# Interface edits in a minibinder against a rhodanese domain-containing protein

A tryptophan set in a strand, with other aromatic residues and many lysines nearby, is the most distinctive residue of the site studied here. The target is a rhodanese domain-containing protein from Methylococcales, possibly a single domain of it, and the binder is an 88-residue minibinder. All structures and binding outcomes are computed, and none is measured.

Target sequence: MGLFGNYFGAREGFVKTLYKSGEKKYEGHIKAGKQYGLWTGFYKSGQKKNEVHFENGKKIGLNTIWFENGQKSGEEIYKDDELDGSYTEWFEDGRVKCKAVFKEGVLVEKDGEFVG

Starting binder: QKKKIMTKEELKKLEKEIIELDQELDDLPDDGRGISSSAAKDPKKAAAAIARAAKGGPKAVEKVVLKLLIQSLQNKLWEQLDLYYAAQ

Predicted structure:
Amino acid sequence: MGLFGNYFGAREGFVKTLYKSGEKKYEGHIKAGKQYGLWTGFYKSGQKKNEVHFENGKKIGLNTIWFENGQKSGEEIYKDDELDGSYTEWFEDGRVKCKAVFKEGVLVEKDGEFVG
Amino acid sequence: QKKKIMTKEELKKLEKEIIELDQELDDLPDDGRGISSSAAKDPKKAAAAIARAAKGGPKAVEKVVLKLLIQSLQNKLWEQLDLYYAAQ
Repeated sequence: MGLFGNYFGAREGFVKTLYKSGEKKYEGHIKAGKQYGLWTGFYKSGQKKNEVHFENGKKIGLNTIWFENGQKSGEEIYKDDELDGSYTEWFEDGRVKCKAVFKEGVLVEKDGEFVG
Repeated sequence: QKKKIMTKEELKKLEKEIIELDQELDDLPDDGRGISSSAAKDPKKAAAAIARAAKGGPKAVEKVVLKLLIQSLQNKLWEQLDLYYAAQ
């Protein structure tokens, strides 16, 4: 365990955070006091909620989000902790809700308006 | 601004505060998107995160705002841990 025994104060190693009710909430690795590698978040049911990649505490690459039913709800690309690349949202039934492209954190292209 | 190095006791207290705040979010609706350390430090990035959350309604915005606060505190804890260990 790190100095403080949990994700928020950890300096090194595999860590996890729990819901107040005791189920796993987030898990991943800390290196030199910062998140690195794959981090996974969970719903209370145990179903995967998201996958986020980090380097030196910064988001990189693919970030995937799911609805609790297992259908993807979002995909985002990060570079150096900023949205940079493809962005997709889905409805719970799997239809694409919105597609966009970001460059250096700025929306530069959007396909599909919001549909209630 | 003068460099401020927190004591071990202050670091433990900050960590506990972060844990408690994070657990207060357990019952709020969630779009599954995390907040980056840079988004908590940059008002433009924070505003963009809030704007994206607005699609999910007021509770989604509330959760993103609280996540930004928690990430800001986490960034402070990380910075202070670096200073603490450098002084060992």

Binder helices 1 and 4 initially meet the target's N-terminal loop around F4 and F8, while the loop following helix 1 runs along the target's strands. Each variant is compared with the parent sequence, meaning the best design up to that point. Edits always name binder residues.

## The helices and the connecting loop

Q74I changes a helix 4 glutamine that packs against target F8 and hydrogen-bonds to its backbone. The variant's engagement with the target likely intensifies, and it becomes the parent sequence. I74 only grazes target F4, while binder S37 gains contact with target G57. A nonpolar side chain may suit this aromatic neighborhood, although such slight contact does not fully explain the gain.

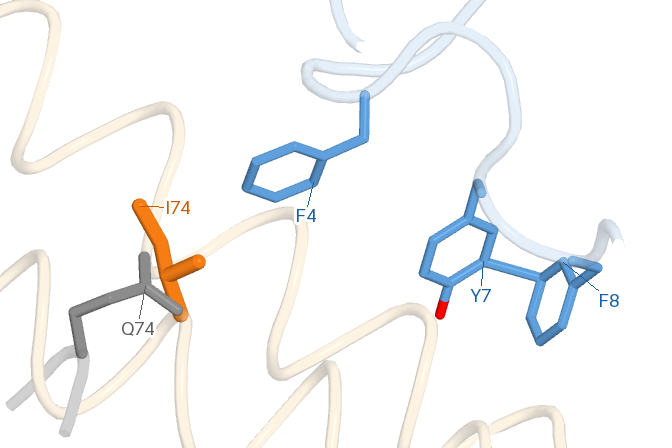
Q74I beside target F4, Y7 and F8, with the old side chain in gray, the new one in orange and target residues in blue. Each close-up shows one of several predicted models, with close polar atoms joined by dashes; the text counts only contacts that most of the models share.

G32Q adds a side chain to a loop glycine whose backbone hydrogen-bonds to target N50. Following the edit, predicted binding is sharply reduced, and the parent stands. Q32 reaches target Y43 and I65, but the N50 bond disappears, as do the contacts of binder I35 with target Q35 and binder S36 with target F54. The loop probably needs glycine's small size or flexibility to sit properly.

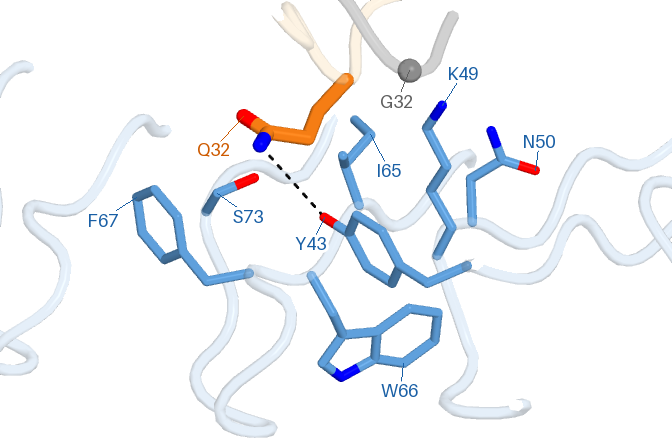
G32Q with target residues including Y43, N50 and I65.

D26N/L77F alters a helix 1 aspartate that lies against target Y19, bonds to the K20 backbone and pairs with K25, along with a helix 4 leucine that has no stable contact. Predicted affinity worsens, so neither edit is kept. F77 reaches target F8, but N26 retains only a hydrogen bond to K25. Loss of the salt bridge is a plausible cause, though the edits are not tested apart.

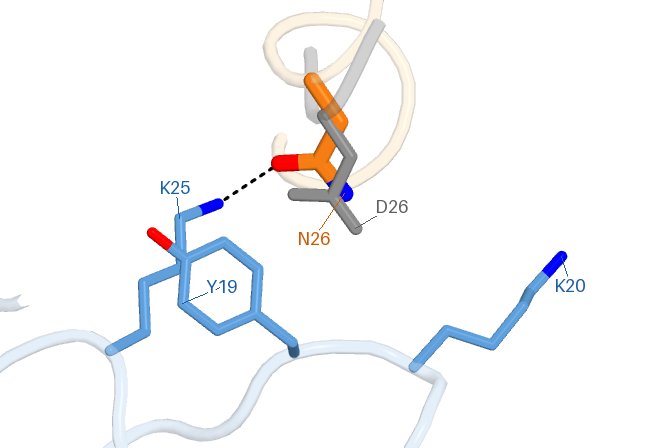
D26N with target Y19, K20 and K25.

E15W/S37H replaces a helix 1 glutamate that brushes target F4 and Y7, and a helix 2 serine that hydrogen-bonds to target Q35 and G57. Once the pair is introduced, the modelled interaction weakens greatly, and the variant is dropped. W15 lies against target L3 and F8, whereas H37 has no lasting contact. Backbone bonds from binder I35 and S38 vanish too, as does the salt bridge from binder R52 to target E76. This suggests that the segment around position 37 is dislodged, by either edit or both.

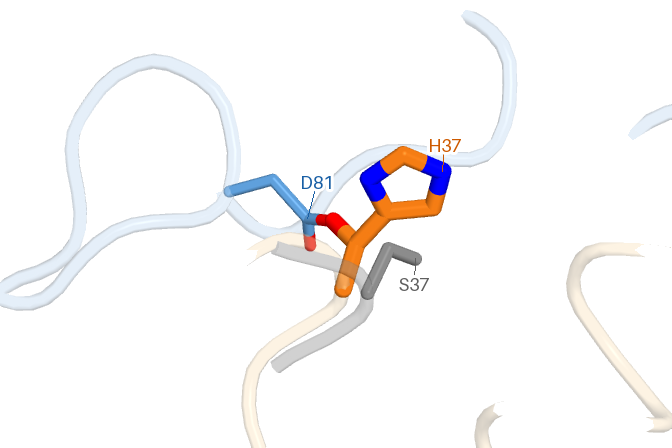
S37H with target D81, the old binder superimposed on the new pose.

L66K puts a charge at a helix 4 position with no consistent target contact. The variant is predicted to bind about as strongly as the parent sequence, which is retained. K66 also stays clear of the target, which probably explains the tolerance. Elsewhere, binder K8 meets target F4, and binder I35 and S37 lose their bonds to target Q35, with little net effect.

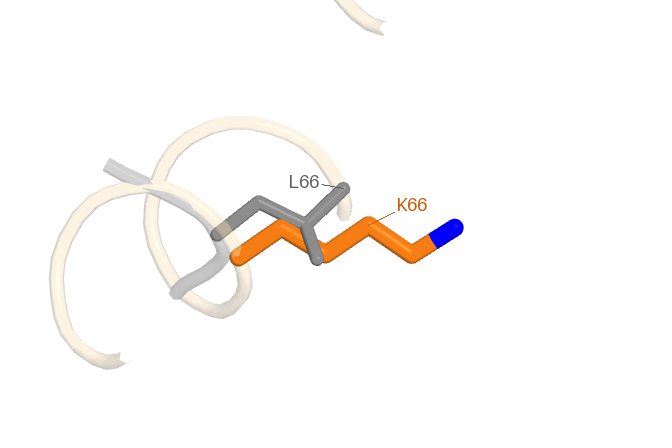
L66K, with no target residue near enough to be drawn.

## The face toward the target's N-terminal loop

E15H/D82K removes two acids: E15, lightly touching target F4 and Y7, and D82 in helix 4, which forms a salt bridge with target R11. Engagement with the target likely fades, and the parent is unchanged. H15 bonds to target N6 and rests on F8, but K82 finds no partner, and several binder contacts with target Q35 and F54 are lost. Reversing the charge opposite an arginine may contribute, although its effect is not isolated.

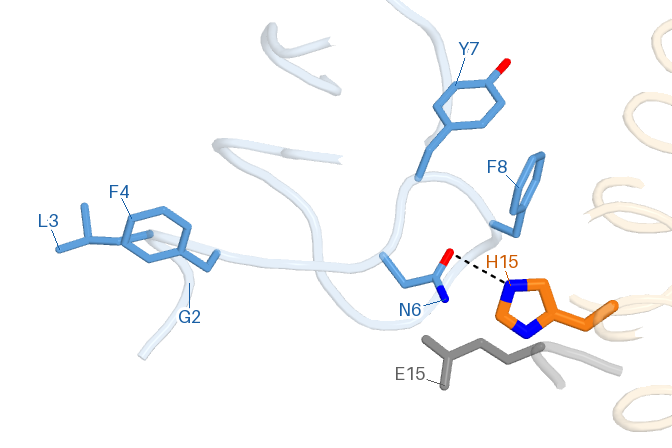
E15H with target residues including F4, N6, Y7 and F8.

L81Q/Y85F edits the end of helix 4, where L81 packs against target F8 and Y85 skims the same ring. Following these edits, computed binding is essentially unaltered, and they are not adopted. Q81 still lies against F8, while F85 has no persistent contact. This edge of the interface appears to accept some change in polarity.

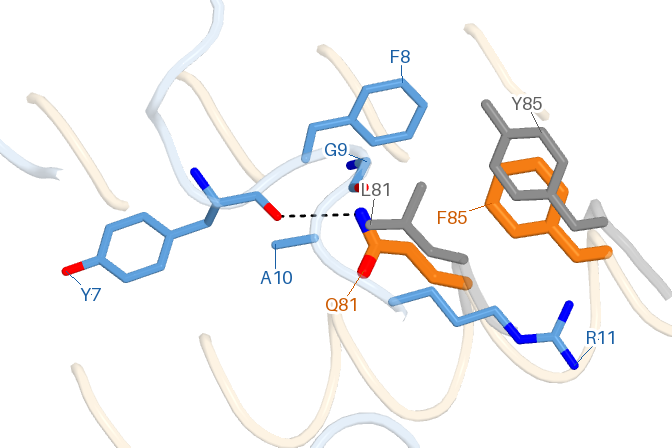
L81Q/Y85F with the target segment from Y7 to R11.

## Charged contacts and the strand surface

E15V/R33N changes the same lightly engaged glutamate together with a loop arginine. Binder R33 packs against target I65 and E76, forms a salt bridge with E76 and bonds through its backbone to K59. Predicted affinity falls steeply, and the variant is discarded. The model cannot place this binder reliably, so no new contacts can be described. Asparagine lacks arginine's reach and charge, making R33N the likelier cause, but E15V cannot be excluded.

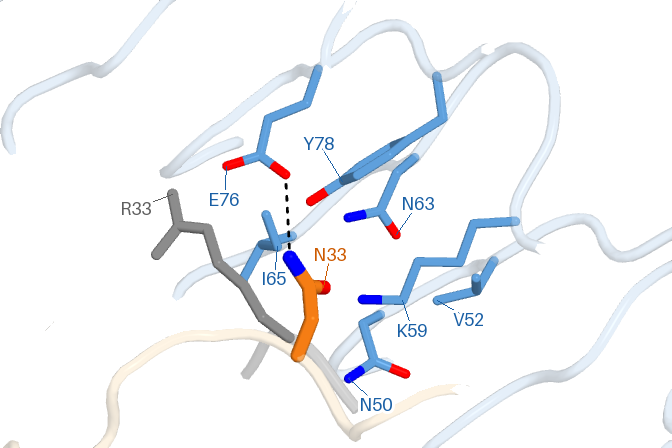
R33N with target residues including K59, I65 and E76.

D22S/A39M replaces a helix 1 aspartate paired with target K25 and a helix 2 alanine just touching target D81. With both edits in place, the predicted interaction persists at about the same strength, and the parent remains. S22 hydrogen-bonds to K25, and M39 packs against D81. The salt bridge may be dispensable because binder D26 also serves K25, or the methionine may offset its loss.

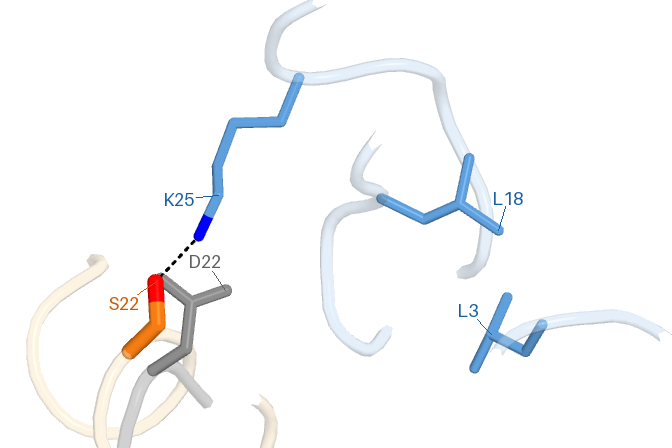
D22S with target L3, L18 and K25.

S38Y/I74K changes a helix 2 serine that shares a backbone bond with target G57, lies against K58 and hydrogen-bonds to D81. It also replaces the isoleucine grazing target F4. The variant appears, in the model, to bind less strongly than the parent and is set aside. Y38 packs against K58 and D81 without either hydrogen bond, K74 meets target Y7, and binder R52 loses target E76. Either bulk at position 38 or charge at position 74 could be responsible.

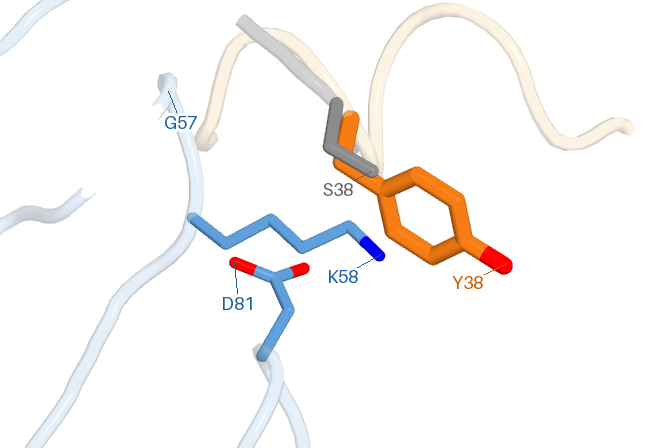
S38Y with target G57, K58 and D81.

K12M/G34M places methionines at a helix 1 lysine with no regular contact and at a loop glycine whose backbone bonds to target K59. Engagement likely intensifies, and this variant becomes the parent sequence. M12 meets target F8. M34 keeps the K59 bond and settles against target W39, T40, V52 and F54, a largely nonpolar patch that glycine cannot cover. That packing is the most plausible source of the gain, although neither edit is tested alone.

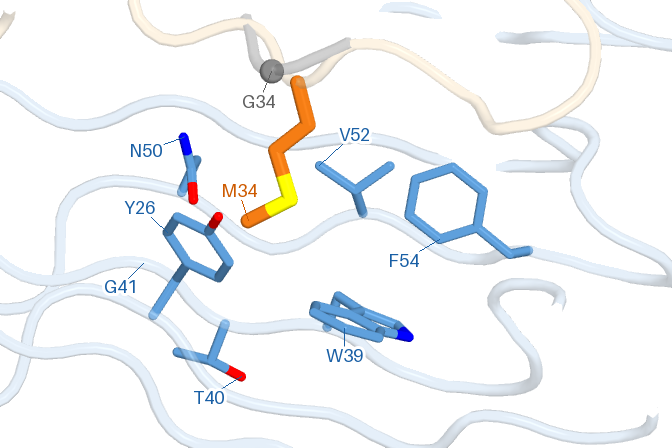
G34M with target residues including W39, T40, V52 and F54.

## Helix 1, the loop and the start of helix 2

Q23D/I35G shortens a helix 1 glutamine resting on target Y19 and K20, and strips the side chain from a loop isoleucine whose backbone bonds to target Q35. Following these edits, predicted binding is greatly reduced, and both are rejected. G35 preserves its bond, but D23 touches only K20. Binder D26 loses its bond to the K20 backbone, and binder D30 no longer packs against target K49. A looser loop and poorer coverage of Y19 may both contribute.

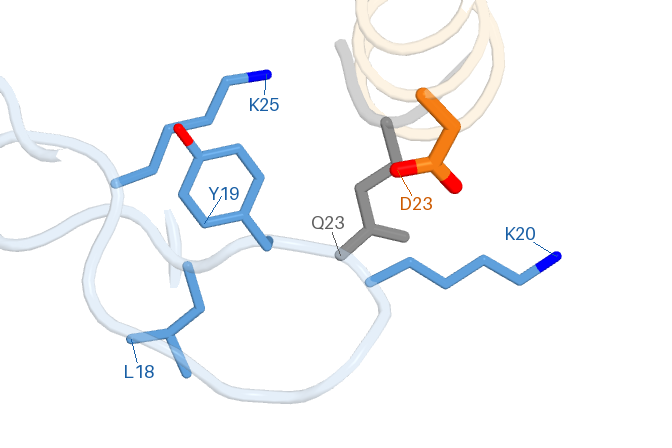
Q23D with target L18, Y19, K20 and K25.

S37I replaces the serine that bonds to target Q35 through both side chain and backbone, and that packs against G57 while sharing a backbone bond with it. Computed affinity worsens, so serine stays. I37 keeps the backbone bonds and packs against target K34, Q35 and G57, but gives up the side-chain hydrogen bond. Its branching close to the backbone may fit poorly at the start of a helix; the contacts alone do not settle the cause.

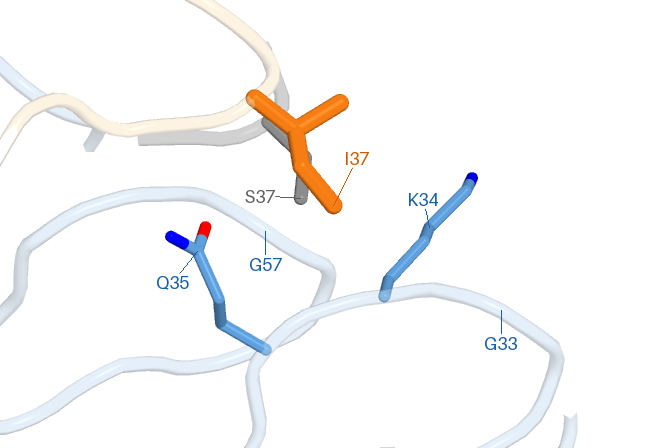
S37I with target G33, K34, Q35 and G57.

E15Y/Q23D combines a tyrosine at position 15, where glutamate now skims target L3, F4, G5 and F8, with the shortening of Q23, which rests on target Y19 and K20. Once these edits are introduced, the modelled interaction weakens, and the parent is kept. Y15 packs against target F4 and Y7. D23 again lacks the Y19 contact, and binder D26 again loses the K20 backbone. The repeated pattern casts suspicion on Q23D without isolating it.

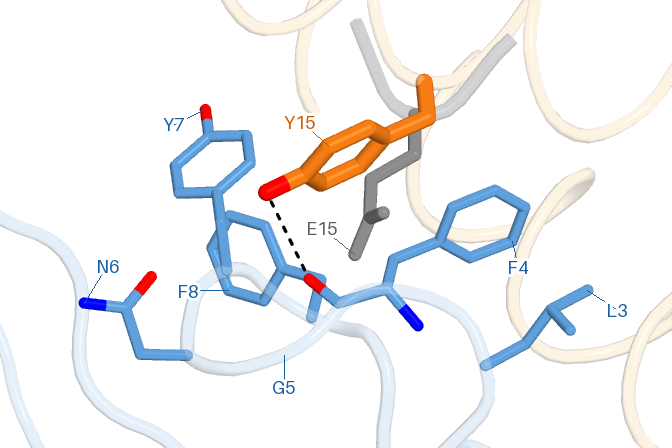
E15Y with the target segment from L3 to F8.

G32I puts a branched, nonpolar side chain on the glycine bonded to target N50. The variant is predicted to bind less strongly than the parent and is not retained. I32 keeps the N50 bond and reaches target I65, but binder R33 loses I65 and binder D30 stops packing against target K49. Both polar and nonpolar replacements fare worse than glycine, suggesting that a side chain here disturbs its loop neighbors.

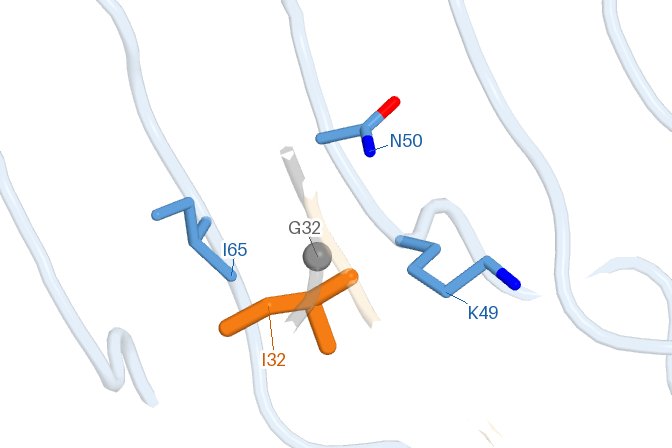
G32I with target K49, N50 and I65.

E15K reverses the charge of the glutamate lightly touching target L3, F4, G5 and F8. Engagement likely remains steady, and the edit is not carried forward. K15 packs against F4 and F8, and binder K55 gains a salt bridge with target E89. The acid at position 15 thus seems unnecessary. This hints that the partner edits account for the earlier losses, though other side chains here could behave differently.

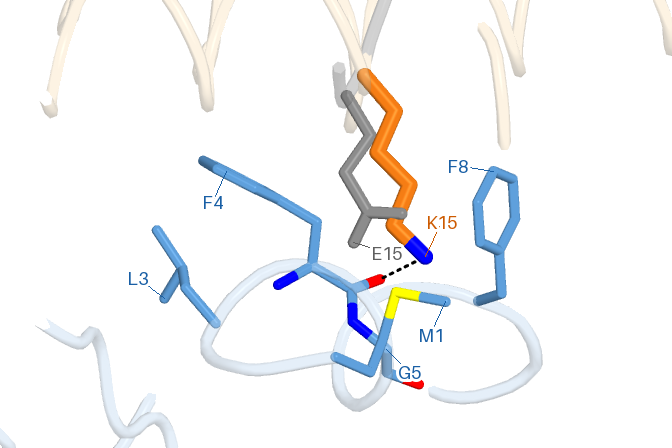
E15K with target M1, L3, F4, G5 and F8.

S37Y/L66K pairs a tyrosine in place of the serine bonded to target Q35 and G57 with a lysine at the non-contacting position 66. Following these edits, predicted binding is enhanced, and the variant becomes the parent sequence. Y37 preserves both backbone bonds and packs against target K34 and G57, while binder D27 gains a salt bridge with target K44. K66 still touches nothing and was neutral in an earlier parent, so the tyrosine probably supplies the gain. Like isoleucine, it gives up the side-chain bond to Q35, but its flat ring may lie better along the lysine's hydrocarbon chain.

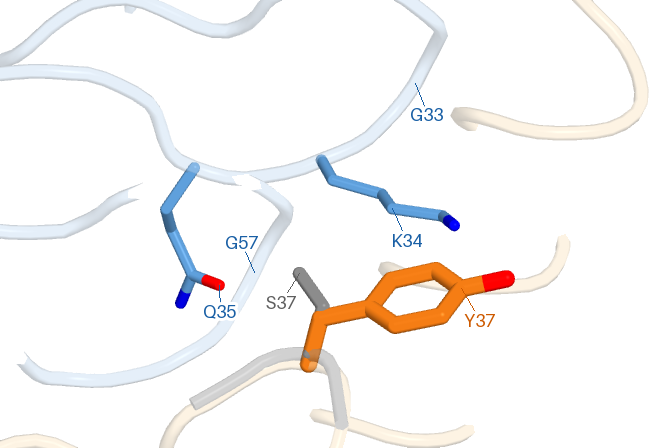
S37Y with target G33, K34, Q35 and G57.

K8T shortens a helix 1 lysine that only brushes target F8. Predicted affinity worsens, and the parent stands. T8 makes no sustained contact, and binder L81 loses target Y7. These small changes explain little, although threonine's lower preference for helices may play a part.

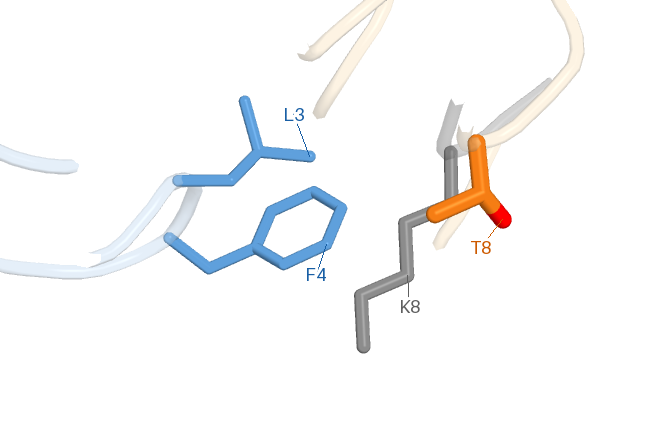
K8T with target L3 and F4, the old binder superimposed on the new pose.

## The complete interface

The best design carries K12M/G34M/S37Y/L66K/Q74I. It is predicted to bind far better than the starting binder, with a confidently modelled interface.

Final binder: QKKKIMTKEELMKLEKEIIELDQELDDLPDDGRMISYSAAKDPKKAAAAIARAAKGGPKAVEKVVKKLLIQSLINKLWEQLDLYYAAQ

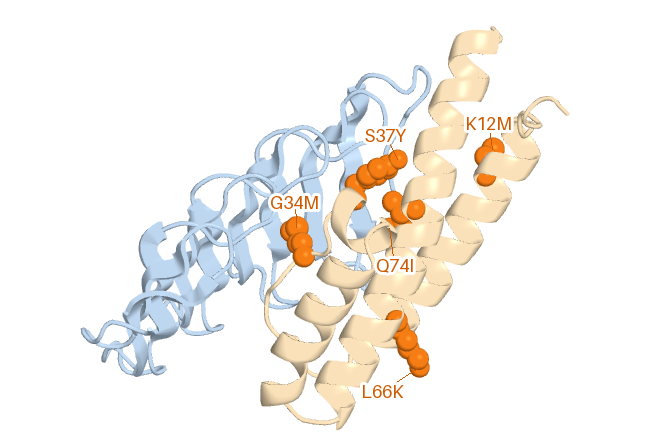
The final complex, with the target in pale blue, the binder in pale orange and side chains that differ from the start as orange spheres.

The predictions favor a binder whose loop and adjoining helix form backbone hydrogen bonds with target N50, K59, Q35 and G57. Within that segment they favor glycine at 32, arginine at 33 facing target E76, methionine at 34 against target W39, V52 and F54, and tyrosine at 37 along target K34. Isoleucine at 35 and serine at 38 appear worth keeping, though their replacements are tested only in pairs.

Around this core, the modelled interface uses binder Q23 and D26 against target Y19, K20 and K25, acids at 27 and 30 opposite target K44 and K49, and binder R52 opposite target E76. Binder W78 lies against target I30 and W39. Nonpolar and aromatic residues cover the target's N-terminal loop, with isoleucine favored at 74 despite its slight contact. Positions 15, 22, 39, 66, 81 and 85 tolerate at least some change.

The predictions disfavor glutamine or isoleucine at 32, isoleucine at 37 and threonine at 8. On the weaker evidence of paired edits, they also disfavor histidine at 37, shortening Q23 or R33, and removing the negative charge at 26 or 82. Added packing tends to be favored where it leaves the loop's existing bonds and neighboring contacts in place.